Client: The target is an antibiotic biosynthesis monooxygenase from Gammaproteobacteria, possibly just one domain of it, and the binder is a nanobody.

Target sequence: MSAPDTPLVFYVKLQVKPERVQDWLDALHTLVDRMADEPAFVSCDLHRDAQDPTLFTLYERWNEASVEDFLAHQSTDYRAAYDALLPELLQRPREPQVLELLQSWR

Starting nanobody: QVQLVESGGGLVQAGGSLRLSCAASGSTISIYNMGWYRQAPGKQRDFLAVININGGTYYADSVKGRFTISRDNAKNTAYLQMNSLKVEDTAVYYCAAYKGFFFGGWYWGQGTQVTVSS

Predicted starting complex, target first:
Amino acid sequence: MSAPDTPLVFYVKLQVKPERVQDWLDALHTLVDRMADEPAFVSCDLHRDAQDPTLFTLYERWNEASVEDFLAHQSTDYRAAYDALLPELLQRPREPQVLELLQSWR
Amino acid sequence: QVQLVESGGGLVQAGGSLRLSCAASGSTISIYNMGWYRQAPGKQRDFLAVININGGTYYADSVKGRFTISRDNAKNTAYLQMNSLKVEDTAVYYCAAYKGFFFGGWYWGQGTQVTVSS
Repeated sequence: MSAPDTPLVFYVKLQVKPERVQDWLDALHTLVDRMADEPAFVSCDLHRDAQDPTLFTLYERWNEASVEDFLAHQSTDYRAAYDALLPELLQRPREPQVLELLQSWR
Repeated sequence: QVQLVESGGGLVQAGGSLRLSCAASGSTISIYNMGWYRQAPGKQRDFLAVININGGTYYADSVKGRFTISRDNAKNTAYLQMNSLKVEDTAVYYCAAYKGFFFGGWYWGQGTQVTVSS
């Protein structure tokens, strides 16, 4: 079969506690540094909402054939470490969306 | 929904050991990551240890080498073995259960008091 032409795409919203923003940023950097070494990793863009300084988004792209394949490798120690911190760092659970690429313009 | 009940807390002298248990009901823990946290009076709740569904573990630096998290899916129970206890380990200890990336929330136990005397 041909290589994936359309990577798997996630859009993740995170509402961080105001007093814990730097702690969350540090934890996220640690996680993404490890994820960036994985064979399937393509990219992760971190943005802060322009109006709400505690609202962040991740736009993640992965060379995985399906959500099922992606989920099969999510039990790494560094993901568990990151996830374990989130109850103390986030106002509420993160909100992931699975996206389907329809069109790109350059 | 999973319900969690901690037990095994109590008074212990510095240098001693305690084993905490987190008994689950309403669901099997085999589908959850299990974690231990603590909160001392006037302080934020701190992460201590986590064991994922595949048995991988991660520890906060403050307890690494002294505390060991484990799980027994057949007994539907997670454990925290605490060795070489110090006065600063005095806190209410909480168990938590959660799933990974698509998980919508965290489930918490009621807590169990651990008091370490010098």

How does this design sit?

Consultant: All structures and binding effects here are inferred by computation, not observed. Numbering runs sequentially along each chain. The binder's CDR3 sets Phe101 and Phe102 against a hydrophobic patch around target Phe10 and Pro96, and Trp106 near target Pro87 and Pro93. CDR2 lies along target Ser75 to Ala84. The framework joins in: binder Tyr37 hydrogen-bonds to the backbone of target Ala84, and binder Arg45 forms a salt bridge with target Glu88.

Client: The first step is Trp106Leu in CDR3. How would you characterise the predicted outcome?

Consultant: Greatly impaired binding. The tryptophan rests on target Leu86, Pro87, Arg92 and Pro93, whereas the leucine variant has no reliable pose. A broad, flat ring suits proline surfaces, and leucine probably covers too little of them.

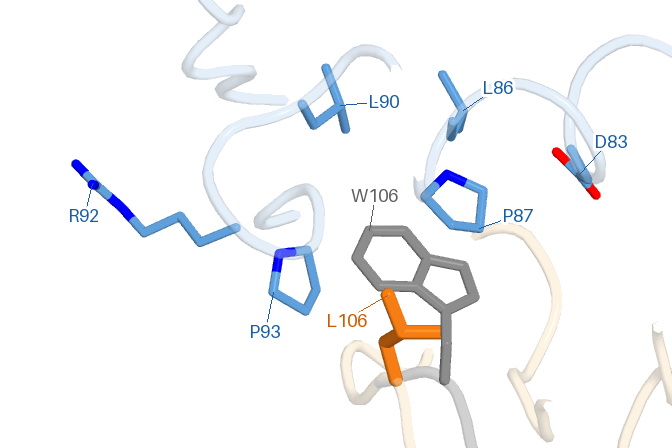
Trp106Leu beside target Leu86, Pro87, Arg92 and Pro93, with the old side chain gray, the new one orange and target residues blue. These views use one predicted model apiece and draw its polar contacts as dashes; the text counts only contacts that most of the models share.

Client: Is Asn54Arg, in CDR2, an improvement over the working design?

Consultant: No, it's predicted to be on par. The asparagine's hydrogen bond to target Ser75 gives way to packing against the same residue, apparently an even trade.

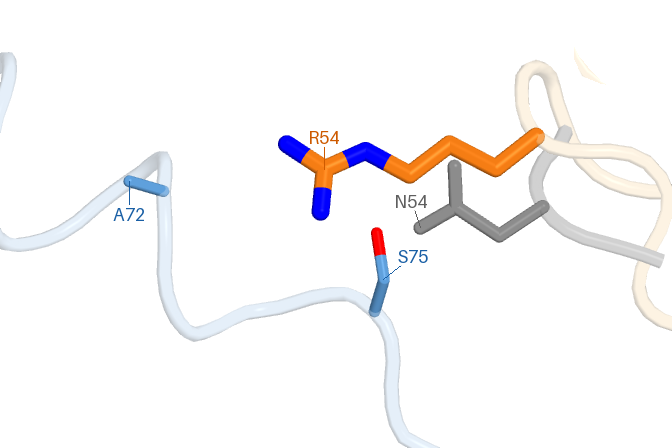
Asn54Arg near target Ala72 and Ser75.

Client: Does Trp106Ile bring about stronger binding?

Consultant: No, predicted binding weakens sharply. Nothing dependable replaces the ring's contacts with target Leu86, Pro87, Arg92 and Pro93, as the pose becomes uncertain. Being hydrophobic seems insufficient here.

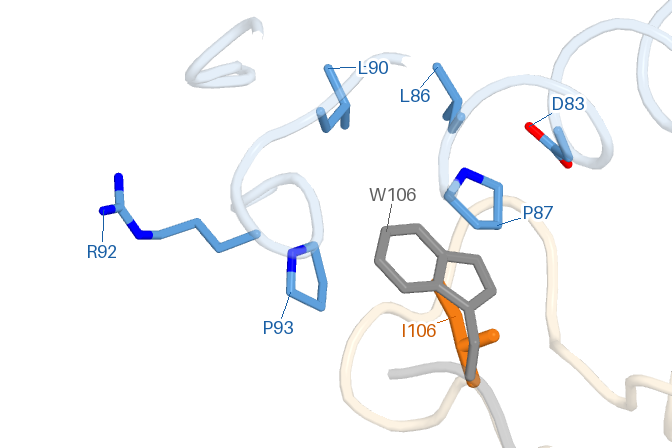
Trp106Ile with target Leu86, Pro87, Arg92 and Pro93.

Client: True or false: Phe103Ile, in CDR3, would favor binding.

Consultant: False; it is expected to disfavor binding. The phenylalanine has no consistent contact with the target, yet the variant cannot be placed with confidence. The contacts don't explain this loss.

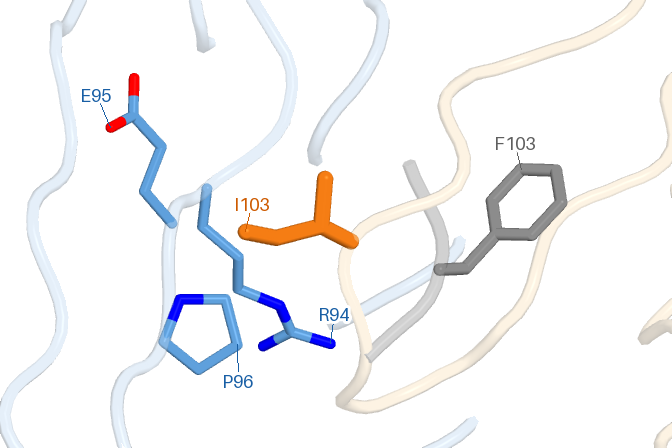
Phe103Ile near target Arg94, Glu95 and Pro96.

Client: Up, down or flat: how does Trp106Val affect binding?

Consultant: Down, in the prediction, with no settled pose. Valine presumably cannot span the target surface from Leu86 to Pro93 as tryptophan does, though that doesn't explain why it suffers less than the larger leucine and isoleucine.

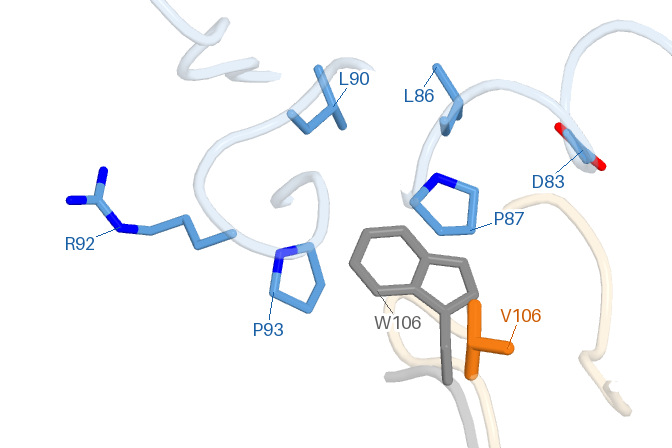
Trp106Val with target Leu86, Pro87, Arg92 and Pro93.

Client: Is the Asn54Gln variant a tighter or a looser binder?

Consultant: Neither; computed affinity roughly matches the working design. The longer amide keeps a hydrogen bond to target Ser75 and also leans against it, to no evident benefit.

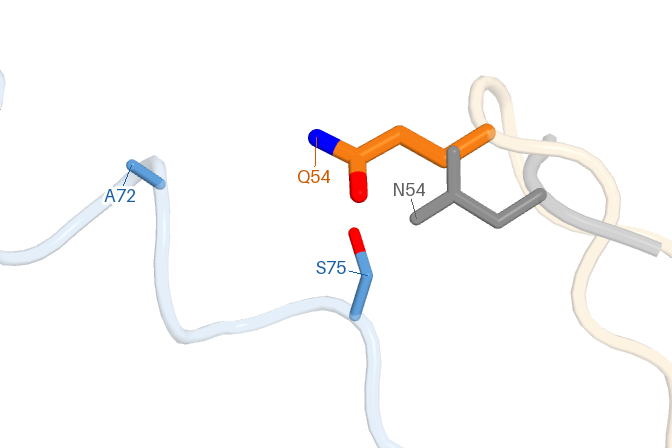
Asn54Gln near target Ala72 and Ser75.

Client: What outcome is expected for Val50Ala, in CDR2?

Consultant: Essentially unchanged predicted binding. Valine sits against Ala80 and Ala84 on a target helix, while alanine only grazes Ala84. That packing appears to contribute little.

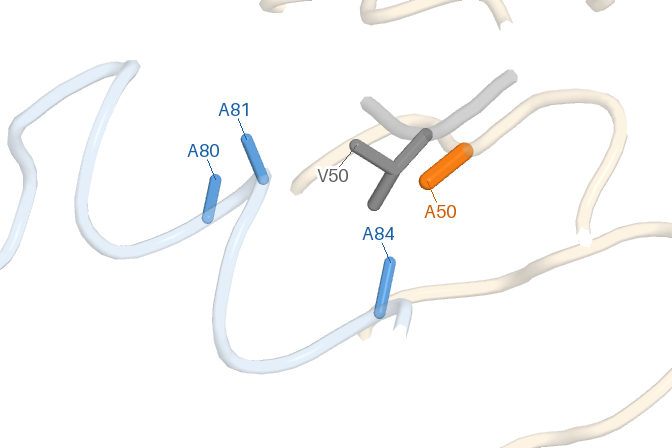
Val50Ala facing target Ala80, Ala81 and Ala84.

Client: Are Asn52Lys in CDR2 and Tyr98Thr in CDR3, made together, an improvement?

Consultant: No, they're predicted to be a major setback. Binder Asn52 only brushes target Ser75, Thr76 and Ala80, while binder Tyr98 packs against target Asp83 and hydrogen-bonds to the backbone of Ala84. The variant has no trustworthy pose. Lysine may crowd its site, or threonine may fall short of the helix; the effects can't be separated.

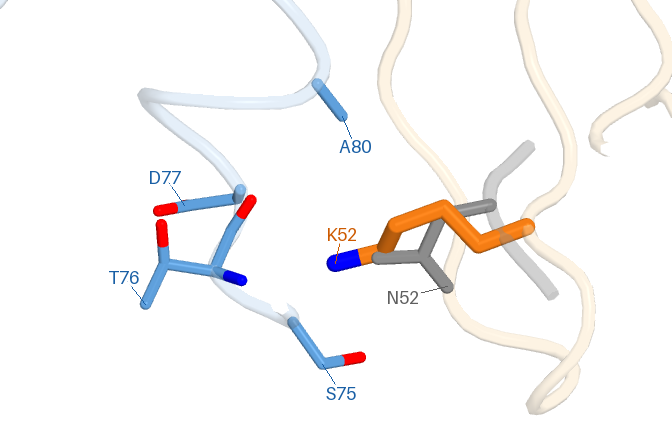
Asn52Lys near target Ser75, Thr76, Asp77 and Ala80.

Client: Does Trp106Asp strengthen binding?

Consultant: No, modelled binding weakens greatly, and the pose is unresolved. Although target Arg92 is nearby, a small charged group is probably a poor substitute for a ring lying across target Leu86, Pro87 and Pro93.

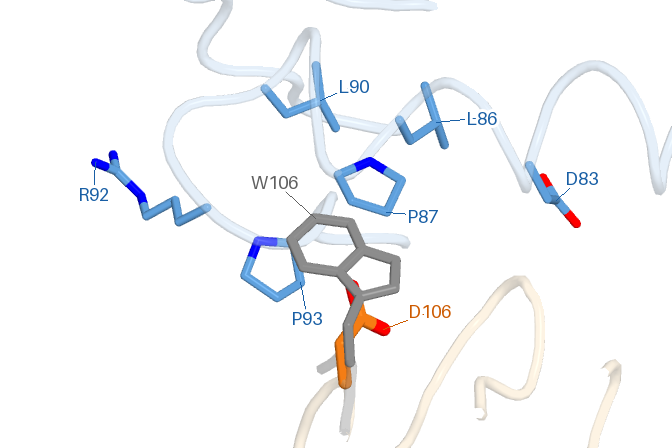
Trp106Asp laid onto the earlier design's pose, with target Leu86, Pro87, Arg92 and Pro93.

Client: True or false: Asn52Tyr would favor binding.

Consultant: False; the prediction is that it disfavors binding. Asparagine lightly touches target Ser75, Thr76 and Ala80, and tyrosine leaves no convincing pose. There may be too little room for a large side chain.

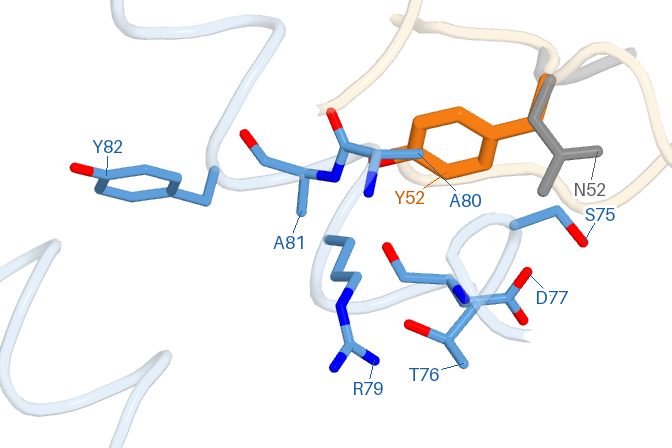
Asn52Tyr laid onto the earlier design's pose, near target Ser75, Thr76, Asp77 and Ala80.

Client: Is Asn54Pro up, down or flat?

Consultant: Flat, as modelled. Proline gives up the hydrogen bond to target Ser75 and hardly reaches that residue, so the bond looks dispensable.

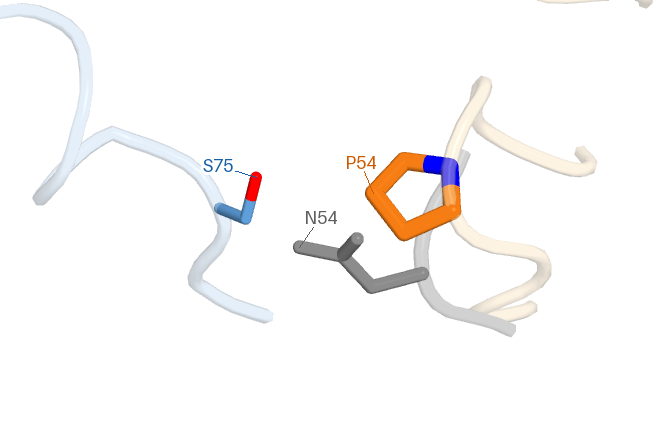
Asn54Pro beside target Ser75.

Client: With Val50Pro and Phe102Trp together, is binding tighter or looser?

Consultant: Much looser, by prediction. Binder Val50 contacts target Ala80 and Ala84, and binder Phe102 nestles among target Phe10, Val67, Leu71, Pro96 and Val98. The variant's placement is unreliable. Proline could distort the binder's backbone, or tryptophan could fit the patch poorly, but neither change is isolated.

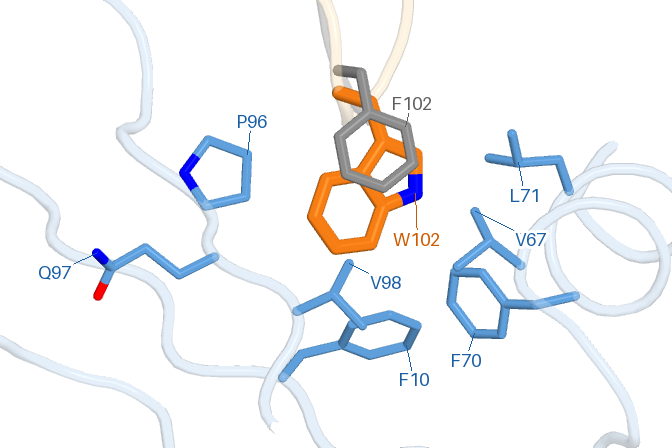
Phe102Trp among target Phe10, Val67, Leu71, Pro96 and Val98.

Client: How would you characterise Gly56Ser, in CDR2?

Consultant: Predicted binding is about unchanged. Neither residue keeps in contact with the target, so the added hydroxyl seems to have nothing to contribute.

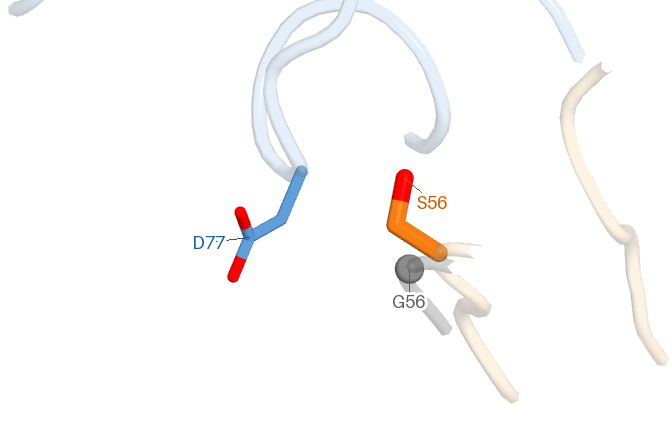
Gly56Ser with target Asp77.

Client: Is Phe101Gly an improvement?

Consultant: No, it's a predicted step backward. The ring lies against target Phe10, Val12, Phe70 and Pro96. Glycine yields no firm pose, probably because it leaves that hydrophobic surface uncovered and loosens the loop.

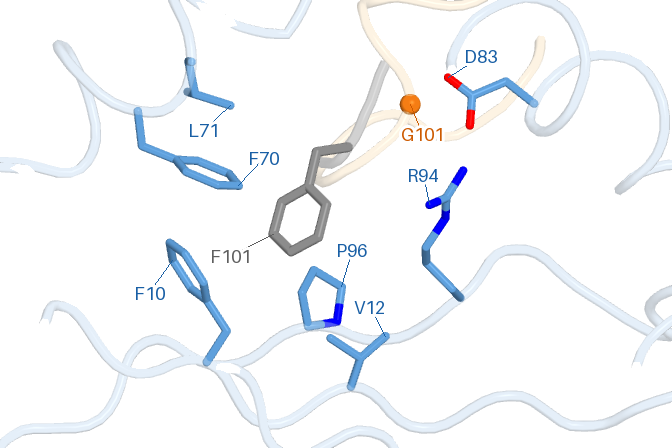
Phe101Gly with target Phe10, Val12, Phe70 and Pro96.

Client: Do Phe101Ile and Phe102Arg together give stronger binding?

Consultant: No, binding is expected to weaken. Both original rings occupy the patch around target Phe10 and Pro96, and without them the pose is in doubt. Isoleucine's branching or arginine's positive charge might be unsuitable, but this step can't say which.

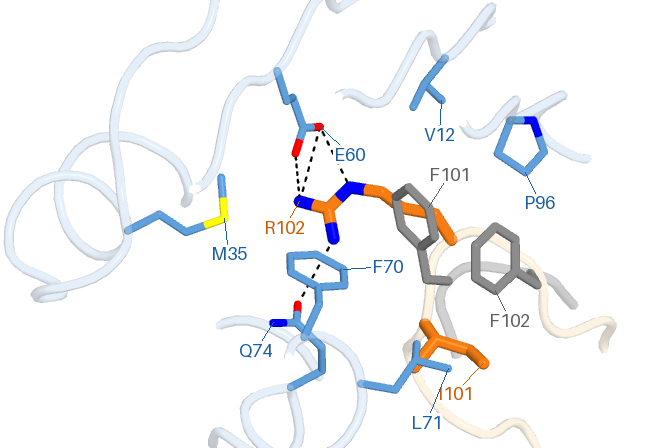
Phe101Ile and Phe102Arg near target Val12, Phe70, Leu71 and Pro96.

Client: True or false: Gly100Lys with Phe102Arg would favor binding.

Consultant: False; the pair is predicted to disfavor it strongly. Binder Gly100 skims target Asp83 and Arg94, and binder Phe102 sits in the hydrophobic patch. No credible pose emerges. Added positive charge near target Arg94 may be unwelcome, or the loop may need glycine's flexibility; neither change can be singled out.

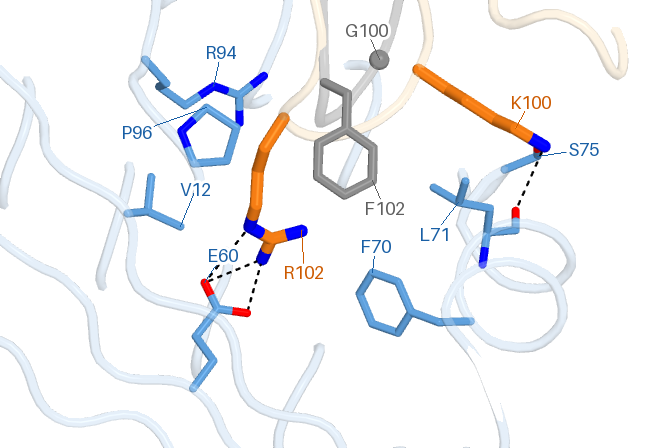
Gly100Lys and Phe102Arg near target Phe70, Leu71, Arg94 and Pro96.

Client: Up, down or flat for Phe101Leu?

Consultant: Up, in the prediction, so this becomes the working design. Leucine keeps target Val12 and Pro96, lets go of Phe10 and Phe70, and reaches Arg94. In CDR2, binder Asn52 gains a hydrogen bond to target Asp77, Ile53 settles against target Ser75, and Asn54 switches its bond to that serine's backbone. Binder Phe102 loses target Val67, and Trp106 loses target Leu86. A smaller but still hydrophobic side chain may let the nanobody seat better.

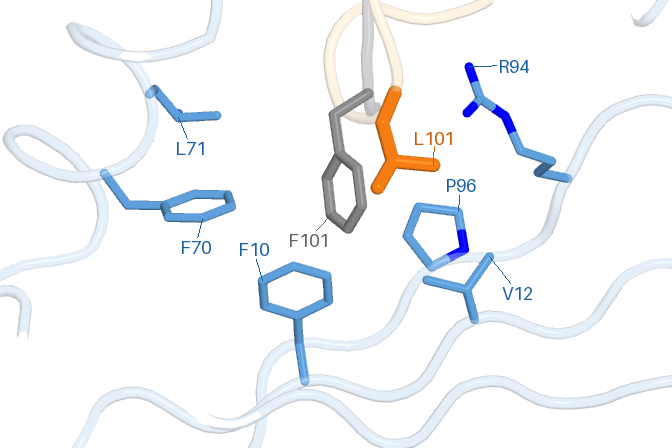
Phe101Leu with target Phe10, Val12, Phe70, Arg94 and Pro96.

Client: On that working design, does Phe102Asp make a tighter or a looser binder?

Consultant: Tighter, as predicted, and the change is kept. The pose shifts. Phenylalanine lies on target Phe10, Phe70, Pro96 and Val98, but aspartate instead packs against target Pro93 and Arg94, forming a salt bridge with the arginine and a hydrogen bond to its backbone. That pairing plausibly drives the gain, with the charge finding a partner outside the hydrophobic patch.

Binder Leu101 also regains target Phe10, and Val50 meets target Ala80. Against that, binder Asn52 loses its bond to target Asp77, Tyr98 loses a bond to the backbone of target Ala80 and packing on Ala84, and binder Asp46 comes close to the similarly charged target Glu88.

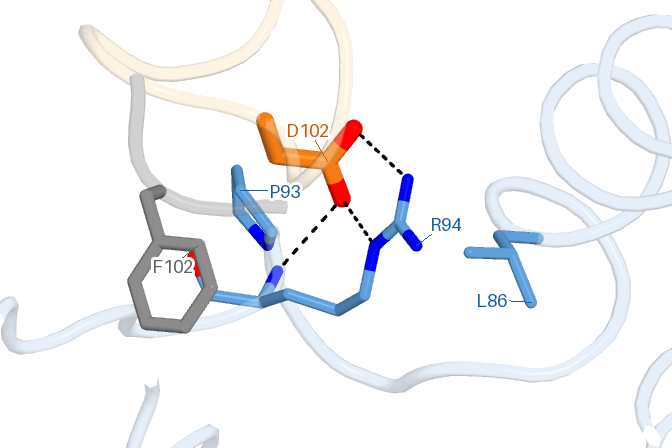
Phe102Asp with target Leu86, Pro93 and Arg94, the old binder laid onto the new pose.

Client: What is the expected outcome of adding Asn52Ser and Tyr98Phe together?

Consultant: Improved predicted binding, and both are carried forward. Where asparagine bonds to the backbone of target Ser75, serine hydrogen-bonds to target Asp77 and packs against it. Phenylalanine keeps the tyrosine's contact with target Asp83 and adds Ala84, while binder Val50 loses target Ala80. A small hydroxyl may suit the tight CDR2 site, and a plain ring the helix surface, but the credit can't be divided.

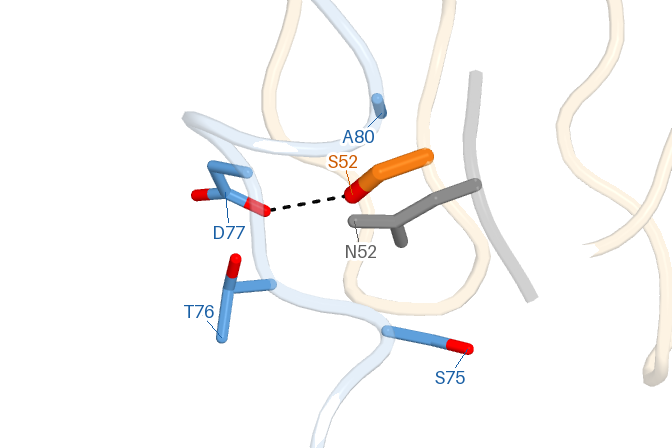
Asn52Ser near target Ser75, Thr76, Asp77 and Ala80.

Client: Which design is best overall?

Consultant: The one carrying Asn52Ser, Tyr98Phe, Phe101Leu and Phe102Asp. It is predicted to bind far better than the start, with a confidently modelled interface. Notably, binder Phe103 now contacts target Phe10, Val67, Leu71, Pro96 and Val98, the very residues that Phe102 covers in the starting design.

Final sequence: QVQLVESGGGLVQAGGSLRLSCAASGSTISIYNMGWYRQAPGKQRDFLAVISINGGTYYADSVKGRFTISRDNAKNTAYLQMNSLKVEDTAVYYCAAFKGLDFGGWYWGQGTQVTVSS

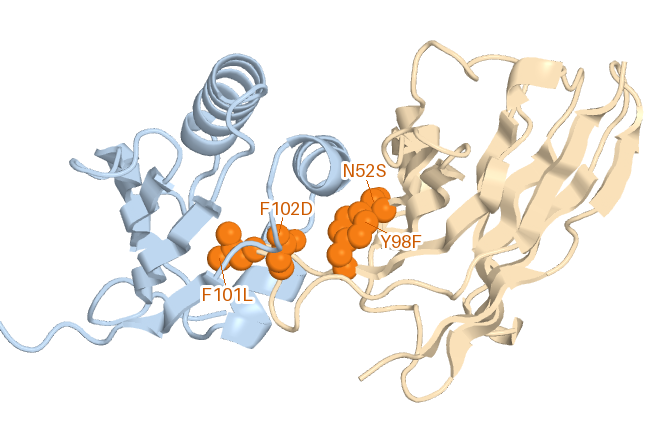
The whole final complex, with the target pale blue, the binder pale orange and side chains that differ from the start as orange spheres.

Client: So what does this target want from a binder?

Consultant: The predictions favor a CDR3 that covers two surfaces. The hydrophobic patch around target Phe10, Val12, Phe70 and Pro96 takes leucine at binder position 101 and phenylalanine at 103. The stretch from target Leu86 to Pro93 takes tryptophan at 106, where every replacement tried does worse. Between them, aspartate at 102 pairs with target Arg94.

Along the target helix, the favored combination is serine at binder 52, bonding to target Asp77, and phenylalanine at 98, against target Asp83 and Ala84. Framework Tyr37, Phe47 and Trp108 add contacts there, though their importance is untested. Binder position 54 tolerates varied side chains, 50 accepts alanine, and 56 accepts serine.

The predictions argue against smaller residues at 106, glycine at 101, isoleucine at 103 and bulk at 52. Positive charge at 100 or 102 also looks unpromising, though that evidence comes only from paired changes.